The site on this cupin domain-containing protein from Bacillales poses a mixed chemical problem. Its strands and loops set charged, polar and hydrophobic groups side by side, and a binder must compensate for the water it strips from any polar group it covers.

Target sequence: MNFPIEQVFSLSAAIAYRHNQIKSTVLISENNTNIVMYAMDSEESISSESSPNRKMVFVLDGSLNITINQTSYALHIGDSFVIDKNTQHAIEALERCKFVQINYNNKEI

Starting minibinder, 69 residues: DMPVVTYEIKTTDQIAAILNDMIEKGYIKEESFDQLYIDLRNVVLESENPGSEFYFREPGKPQIRVRRV

The predicted pose of the binder on its target:
């Protein structure tokens, strides 16, 4: 995705809500880092899955739950949460929400 | 808790085959074909290539993720 250079822009405006849908778009994909923007309509959820990468979730709009091992963590605008690699997690919209997902790994042993 | 099922799409020519596979596997109802065809066409035509994803689920069925490649 190409961002405007030397211009103020809104990440939240880069993706629109769709009725009863979840959409994502890749913002940045370089080397070991992948940054993805999500828009989830109300009552939507992403089923439990895991990733070989660490995942930071950062909320831009609305609110969501992240569930790991039957424990739920509520995130609101400005909140961040890091899911460790190989960890089963589910994401549920508490209200329609937009978040950034940063996928990364530590390079050290 | 059913795993997310992922399909990849590059061109609009693939939409019907993807949806028919979903119907054959019981992931979607036949009645959903027309609306999902429109939705997937929009994913292909509107997305910045590659990496955009579209998620949907019918009650009691696995969640489907279609990734633009």
């Amino acid at each position: 995705m190409n961002f405007p250079i030397e211009q103020v822009f809104s990440l939240s405006a880069a993706i629109a809500y769709r009725h009863n849908q979840i959409k994502s778009t890749v913002l940045i994909s370089e080397n070991n880092t992948n940054i993805v923007m999500y828009a989830m309509d109300s009552e939507e959820s992403i089923s439990s899955e895991s990733s070989p990468n660490r995942k930071m979730v950062f909320v831009l709009d609305g609110s969501l739950n992240i569930t790991i091992n039957q424990t739920s963590y509520a995130l609101h605008i400005g909140d961040s949460f890091v899911i460790d690699k190989n960890t089963q997690h589910a994401i549920e919209a508490l209200e329609r929400c937009k978040f950034v997902q940063i996928n990364y790994n530590n390079k050290e042993i | 808790d059913m795993p997310v099922v992922t399909y990849e799409i590059k061109t609009t020519d693939q939409i019907a085959a993807i949806l028919n596979d979903m119907i054959e596997k019981g992931y979607i109802k036949e009645e959903s074909f027309d609306q999902l065809y429109i939705d997937l066409r929009n994913v292909v035509l509107e997305s910045e290539n590659p990496g955009s994803e579209f998620y949907f689920r019918e009650p009691g069925k696995p969640q489907i993720r279609v990734r633009r490649v």

All structures and effects on binding here are computed, drawn from a model's assessment of the interface rather than from measurement. Each design mutates the incumbent, the best binder so far. The first incumbent is the starting sequence, which cannot be placed reliably on the target.

## Design 1: S52N

Binder S52 lies in strand 2, its contacts unknown. True or false: S52N changes predicted binding very little.

Prediction: True. N52 packs against target T25 and hydrogen-bonds to it and to the target V26 backbone. These contacts bring no clear advantage, and the mutation is not kept.

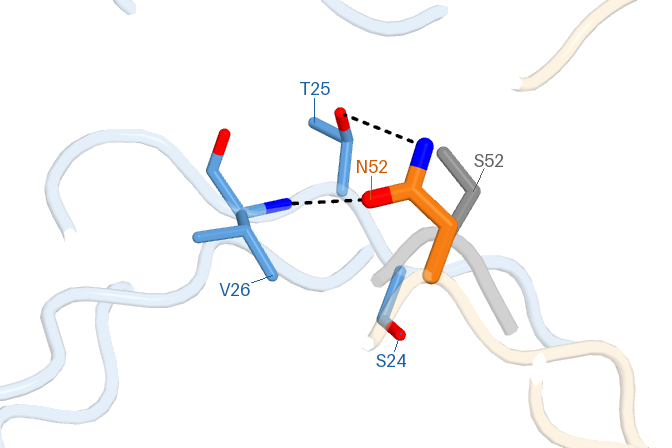
S52N beside target S24, T25 and V26, with the old side chain gray, the new one orange and target residues blue. Only one of the repeated predictions is pictured each time, with dashes for its possible hydrogen bonds; the description keeps to bonds found in a majority of the models.

## Design 2: S52L, Y55L, R57F

Binder S52 and Y55 (strand 2) and R57 (a loop) have no established partners. Do these hydrophobic replacements weaken the modelled interaction?

Prediction: Yes, they weaken it. The binder's placement stays uncertain, and no single mutation can be blamed.

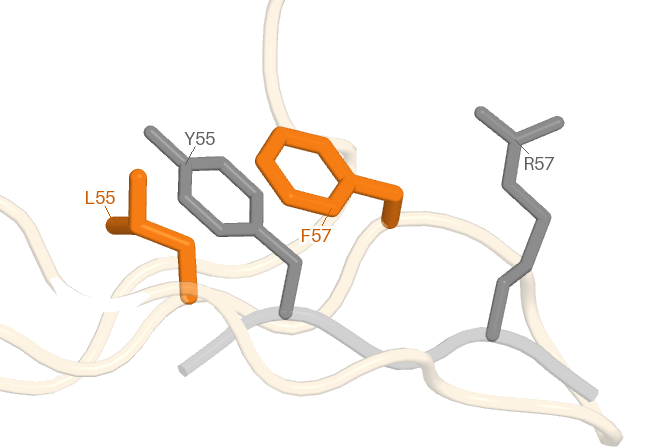
Y55L and R57F, with the old binder overlaid on the new pose and no target residue near enough to draw.

## Design 3: R57M

Here binder R57 changes alone. Is the R57M variant expected to be a poorer binder than the incumbent?

Prediction: Yes, a poorer binder. Methionine lacks arginine's charge and hydrogen-bond donors, which may matter, though no dependable structure confirms this.

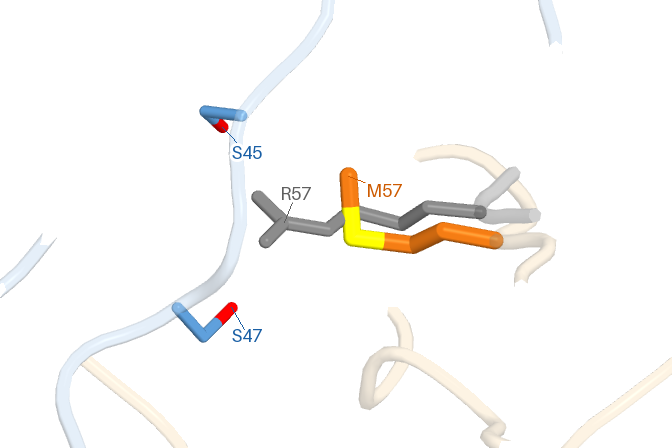
R57M near target S45 and S47.

## Design 4: P50V, E53H, R57D

Binder P50 and R57 lie in loops and E53 in strand 2, all with unresolved contacts. True or false: these mutations leave computed binding nearly unchanged.

Prediction: False; it deteriorates. Backbone flexibility and charge change together, and the uncertain complex cannot separate their effects.

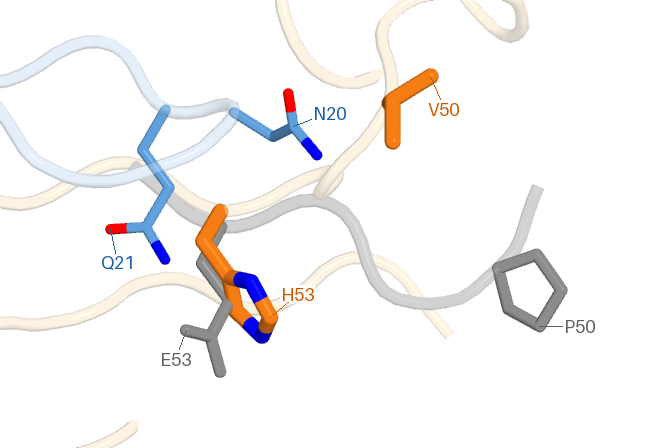
E53H and P50V near target N20 and Q21, with the old binder overlaid on the new pose.

## Design 5: Y55F

Binder Y55, its partners undetermined, loses its hydroxyl. Does Y55F weaken the predicted interaction?

Prediction: No, it is essentially unaffected. The hydroxyl seems dispensable here, although the binder remains poorly placed. The incumbent stays.

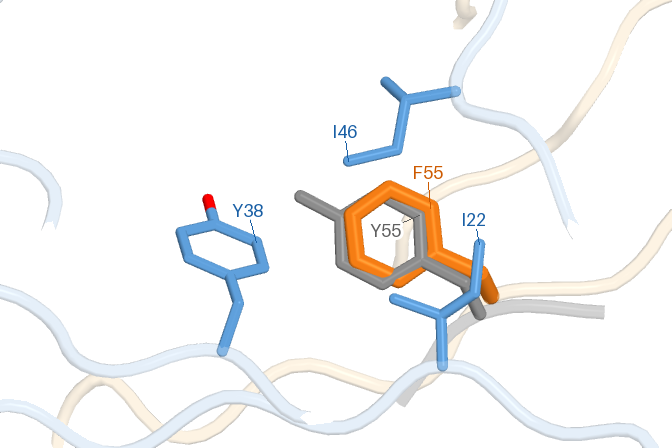
Y55F beside target I22, Y38 and I46.

## Design 6: D1E, F54Y, Q63I

No contacts can be assigned to binder loop residues D1 and Q63, or to F54 in strand 2. Is this variant modelled as a poorer binder?

Prediction: Yes, a poorer one. With three mutations and no trustworthy pose, the cause stays open.

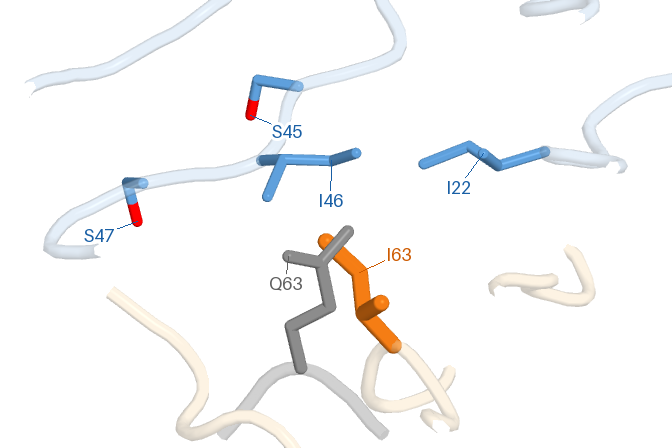
Q63I near target I22, S45, I46 and S47.

## Design 7: M2S

Binder M2 sits in the N-terminal loop, with no known partner. True or false: M2S makes little difference to predicted binding.

Prediction: True. S2 only grazes target S47, suggesting a peripheral position. The mutation is left behind.

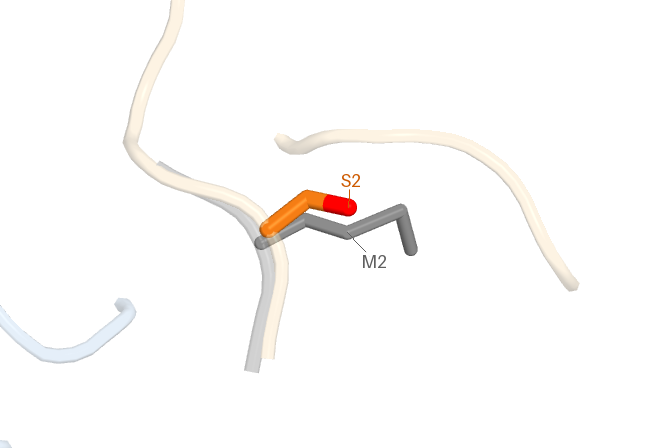
M2S, with no target residue close enough to draw.

## Design 8: E53D

Binder E53, its contacts unsettled, becomes a shorter acid. Does E53D weaken the computed interaction?

Prediction: No, it is about the same, and E53 stays. Keeping the charge may explain the tolerance, but the geometry remains doubtful.

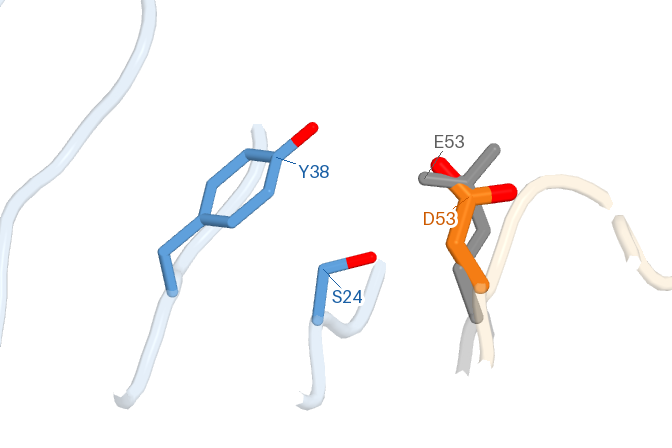
E53D beside target S24 and Y38.

## Design 9: E48S, E53R, F54S

The binder loses two acids, loop E48 and strand E53, plus the F54 ring, none with defined contacts. Is this variant expected to bind less well?

Prediction: Yes, less well. Altered charge or lost hydrophobic bulk could be responsible; no reliable pose distinguishes them.

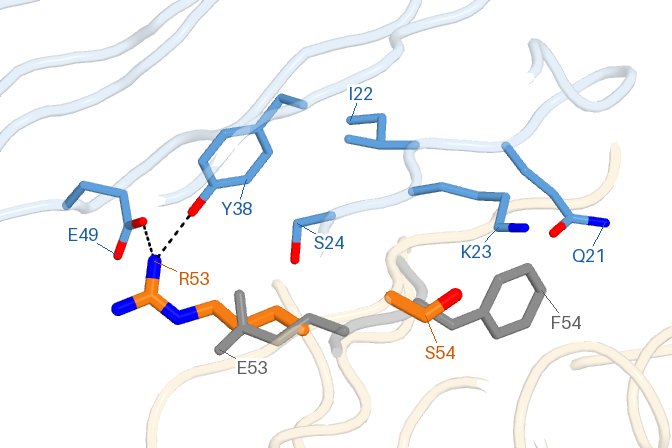
E53R and F54S near target Q21, I22, K23, S24, Y38 and E49.

## Design 10: E46W

Binder E46 lies in helix 2, its partners uncertain. True or false: E46W hardly alters modelled binding.

Prediction: False; it deteriorates. A bulky ring may suit this spot less than an acid, though there are no firm contacts to judge by.

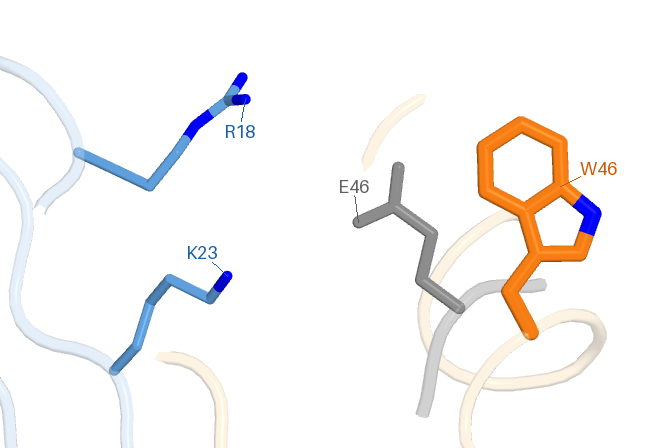
E46W near target R18 and K23.

## Design 11: Y55V

Binder Y55, still without assigned contacts, loses its whole ring. Does Y55V weaken the predicted interaction?

Prediction: No, it is essentially unaffected. Valine suits strands, but so uncertain a complex says little about the ring's value. Y55 stays.

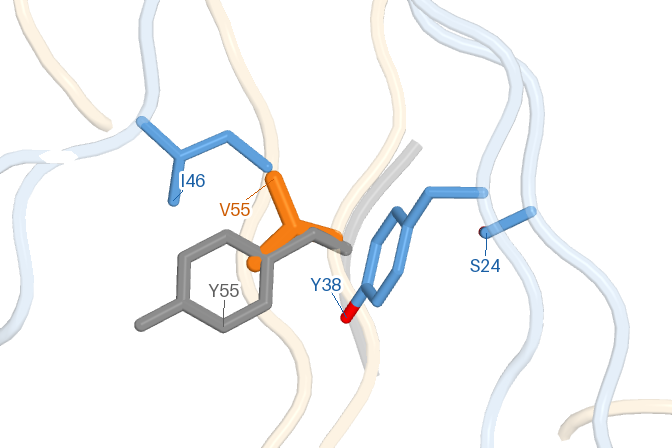
Y55V near target S24, Y38 and I46, with the old binder overlaid on the new pose.

## Design 12: T11S

Binder loop residue T11, with no known contact, loses a methyl group. Is T11S computed to make a poorer binder?

Prediction: No, an equivalent one, plausibly because the change is so conservative. Placement remains unresolved, and the starting sequence is still the incumbent.

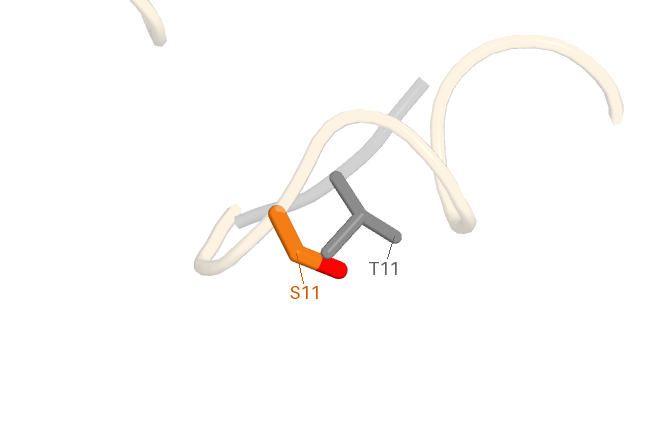
T11S, with no target residue within drawing range.

## Design 13: F54L

Binder F54, its partners unknown, trades an aromatic ring for a branched aliphatic chain. True or false: predicted binding changes very little.

Prediction: False; it improves. The binder now takes a defined position, with L54 against target R18, Q21 and K23. Leucine probably fits the carbon stems of these polar residues better than a rigid ring. F54L is carried forward.

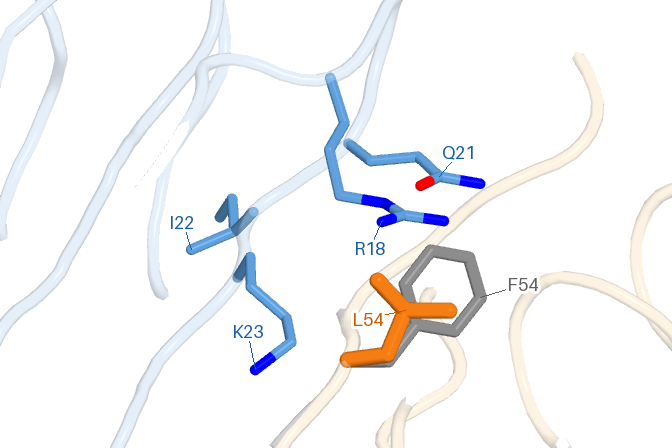
F54L beside target R18, Q21, I22 and K23.

## Design 14: Q63L

Binder loop residue Q63 hydrogen-bonds to the target S45 backbone. Does Q63L weaken the modelled interaction?

Prediction: Yes, it does. Binder L63 and Y55 both gain packing against target I46, but in this background that apparently fails to repay the lost hydrogen bond.

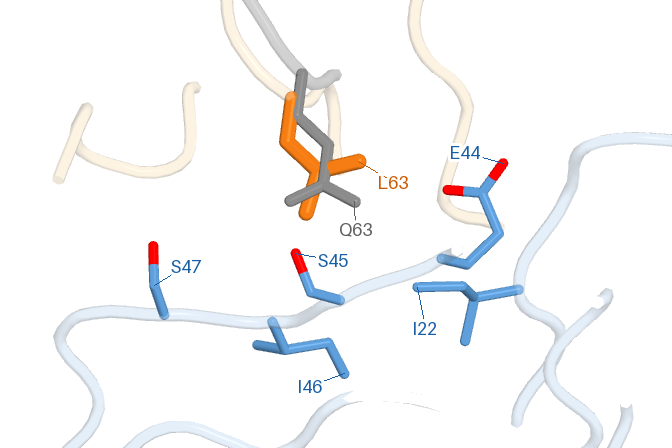
Q63L near target I22, E44, S45, I46 and S47.

## Design 15: Q63R

Arginine now replaces the binder glutamine that bonds to target S45. Is Q63R expected to give a poorer binder?

Prediction: Yes, a poorer binder. R63 forms a salt bridge with target E44, but binder R65 loses its bridge to target E49, and binder L54 leaves target R18. Together with the missing S45 bond, these losses may outweigh the gain.

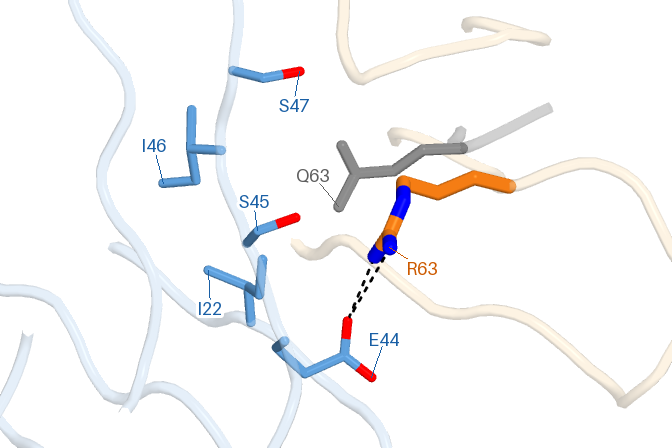
Q63R near target I22, E44, S45, I46 and S47.

## Design 16: S52D

In the incumbent, binder S52 merely brushes target K23, S24, T25 and V26. True or false: S52D has little effect on computed binding.

Prediction: False; it improves, and S52D is kept. D52 forms a salt bridge with target K23, rests against target T25 and hydrogen-bonds to the target V26 backbone. Binder E46 gives up its own bridge to that lysine, while binder R57 gains a hydrogen bond to target S47. Charge is a likely contributor, since neutral asparagine made little difference, albeit in an earlier background.

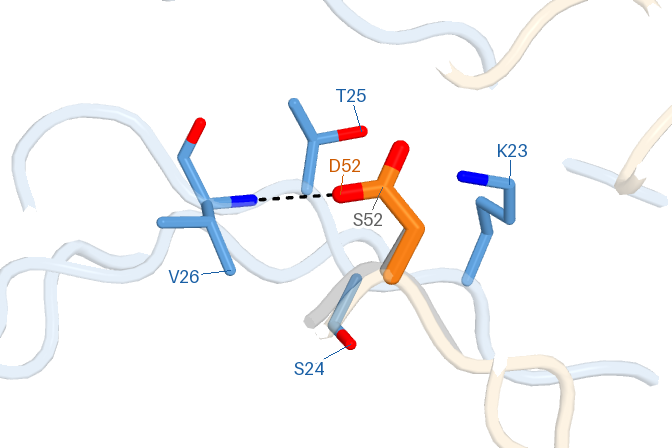
S52D beside target K23, S24, T25 and V26.

## Design 17: N42D

Binder N42, in helix 2, makes no lasting contact with the target. Does N42D weaken the predicted interaction?

Prediction: No, it tightens, and N42D joins the incumbent. D42 only skims target R18, so longer-range attraction between opposite charges is a plausible reason.

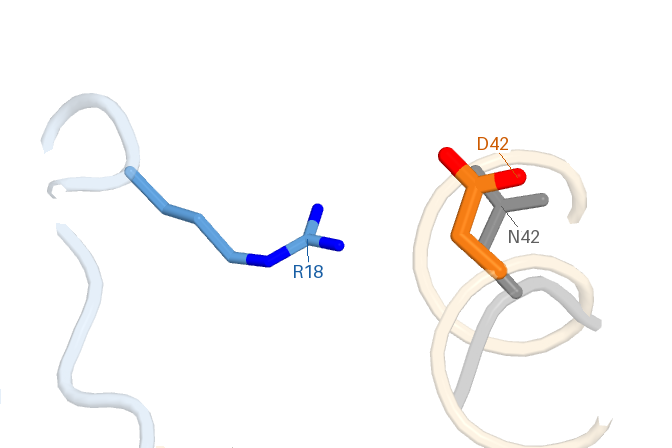
N42D near target R18.

## Design 18: D21E, E48N, Q63L

Binder D21, in helix 1, has no persistent target partner. Binder E48 and Q63 hydrogen-bond to the backbones of target N2 and S45, respectively. Is this variant modelled as a poorer binder?

Prediction: No, a better one, and all three mutations are kept. Binder E21 and N48 hold no steady contacts, while L63 and Y55 pack against target I46. Binder N49 gains a hydrogen bond to the target V26 backbone, and binder E53 exchanges a backbone hydrogen bond to target S24 for a side-chain one. Q63L alone fared worse earlier, so context probably matters, and no single mutation earns the credit.

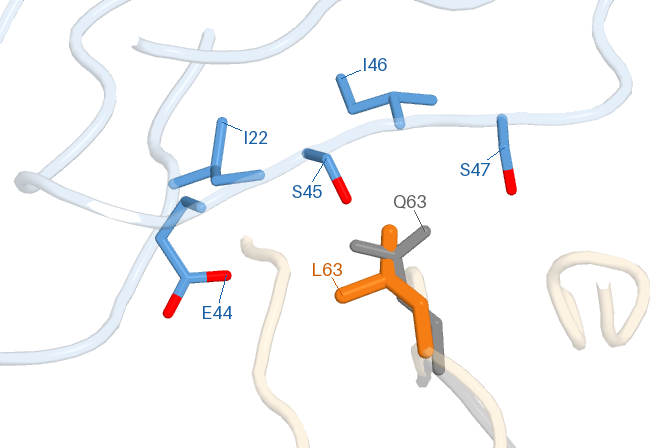
Q63L beside target I22, E44, S45, I46 and S47.

## Design 19: L36Y

Binder L36, in helix 2, lightly touches target Q21. True or false: L36Y leaves predicted binding much as it is.

Prediction: False; it deteriorates. Y36 also just reaches target Q21, against which binder F56 now packs. Binder D52 loses its bridge to target K23, and binder E53 reverts from side-chain to backbone bonding with target S24. The larger ring may shift strand 2.

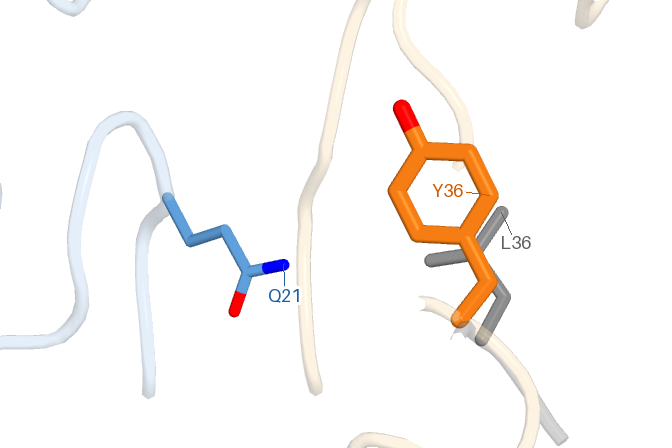
L36Y near target Q21.

## What this target wants

Design 18 is the best overall and is predicted to bind far better than the start. It carries D21E, N42D, E48N, S52D, F54L and Q63L.

Final sequence: DMPVVTYEIKTTDQIAAILNEMIEKGYIKEESFDQLYIDLRDVVLESNNPGDELYFREPGKPLIRVRRV

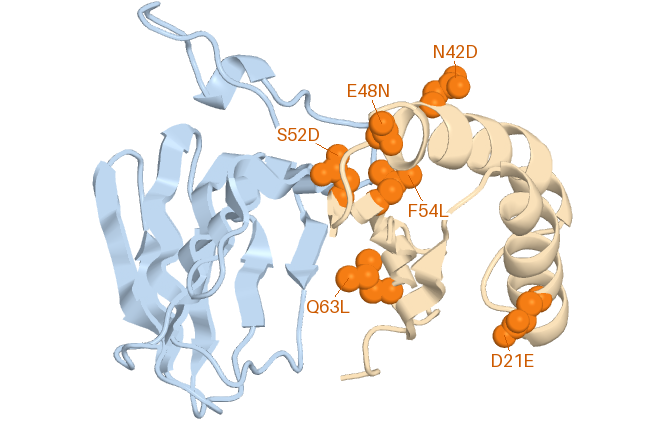
The final complex, with the target pale blue, the binder pale orange and side chains that differ from the start as orange spheres.

The predictions favor a binder strand paired with the target's, the backbones of binder E53 and Y55 bonding to target S24 and I22. Along it, they favor aspartate at 52, facing target K23 and T25, and leucine at 54, against target Q21 and K23. Binder Y55 covers target I22, Y38 and I46, though its ring is not shown to be essential. Leucine at 63 joins that patch but is favored only alongside other mutations.

Around this core, the models favor complementary charge: acids at binder 39 and 42 near target R18, and arginine at 65 opposite target E49. Binder V43 adds packing against target R18 and K23, while binder N49 and R57 hydrogen-bond to the target backbone.

The predictions argue against bulky aromatics at binder 36 and 46, methionine in place of R57, and arginine at 63, where a new salt bridge comes at the expense of existing contacts.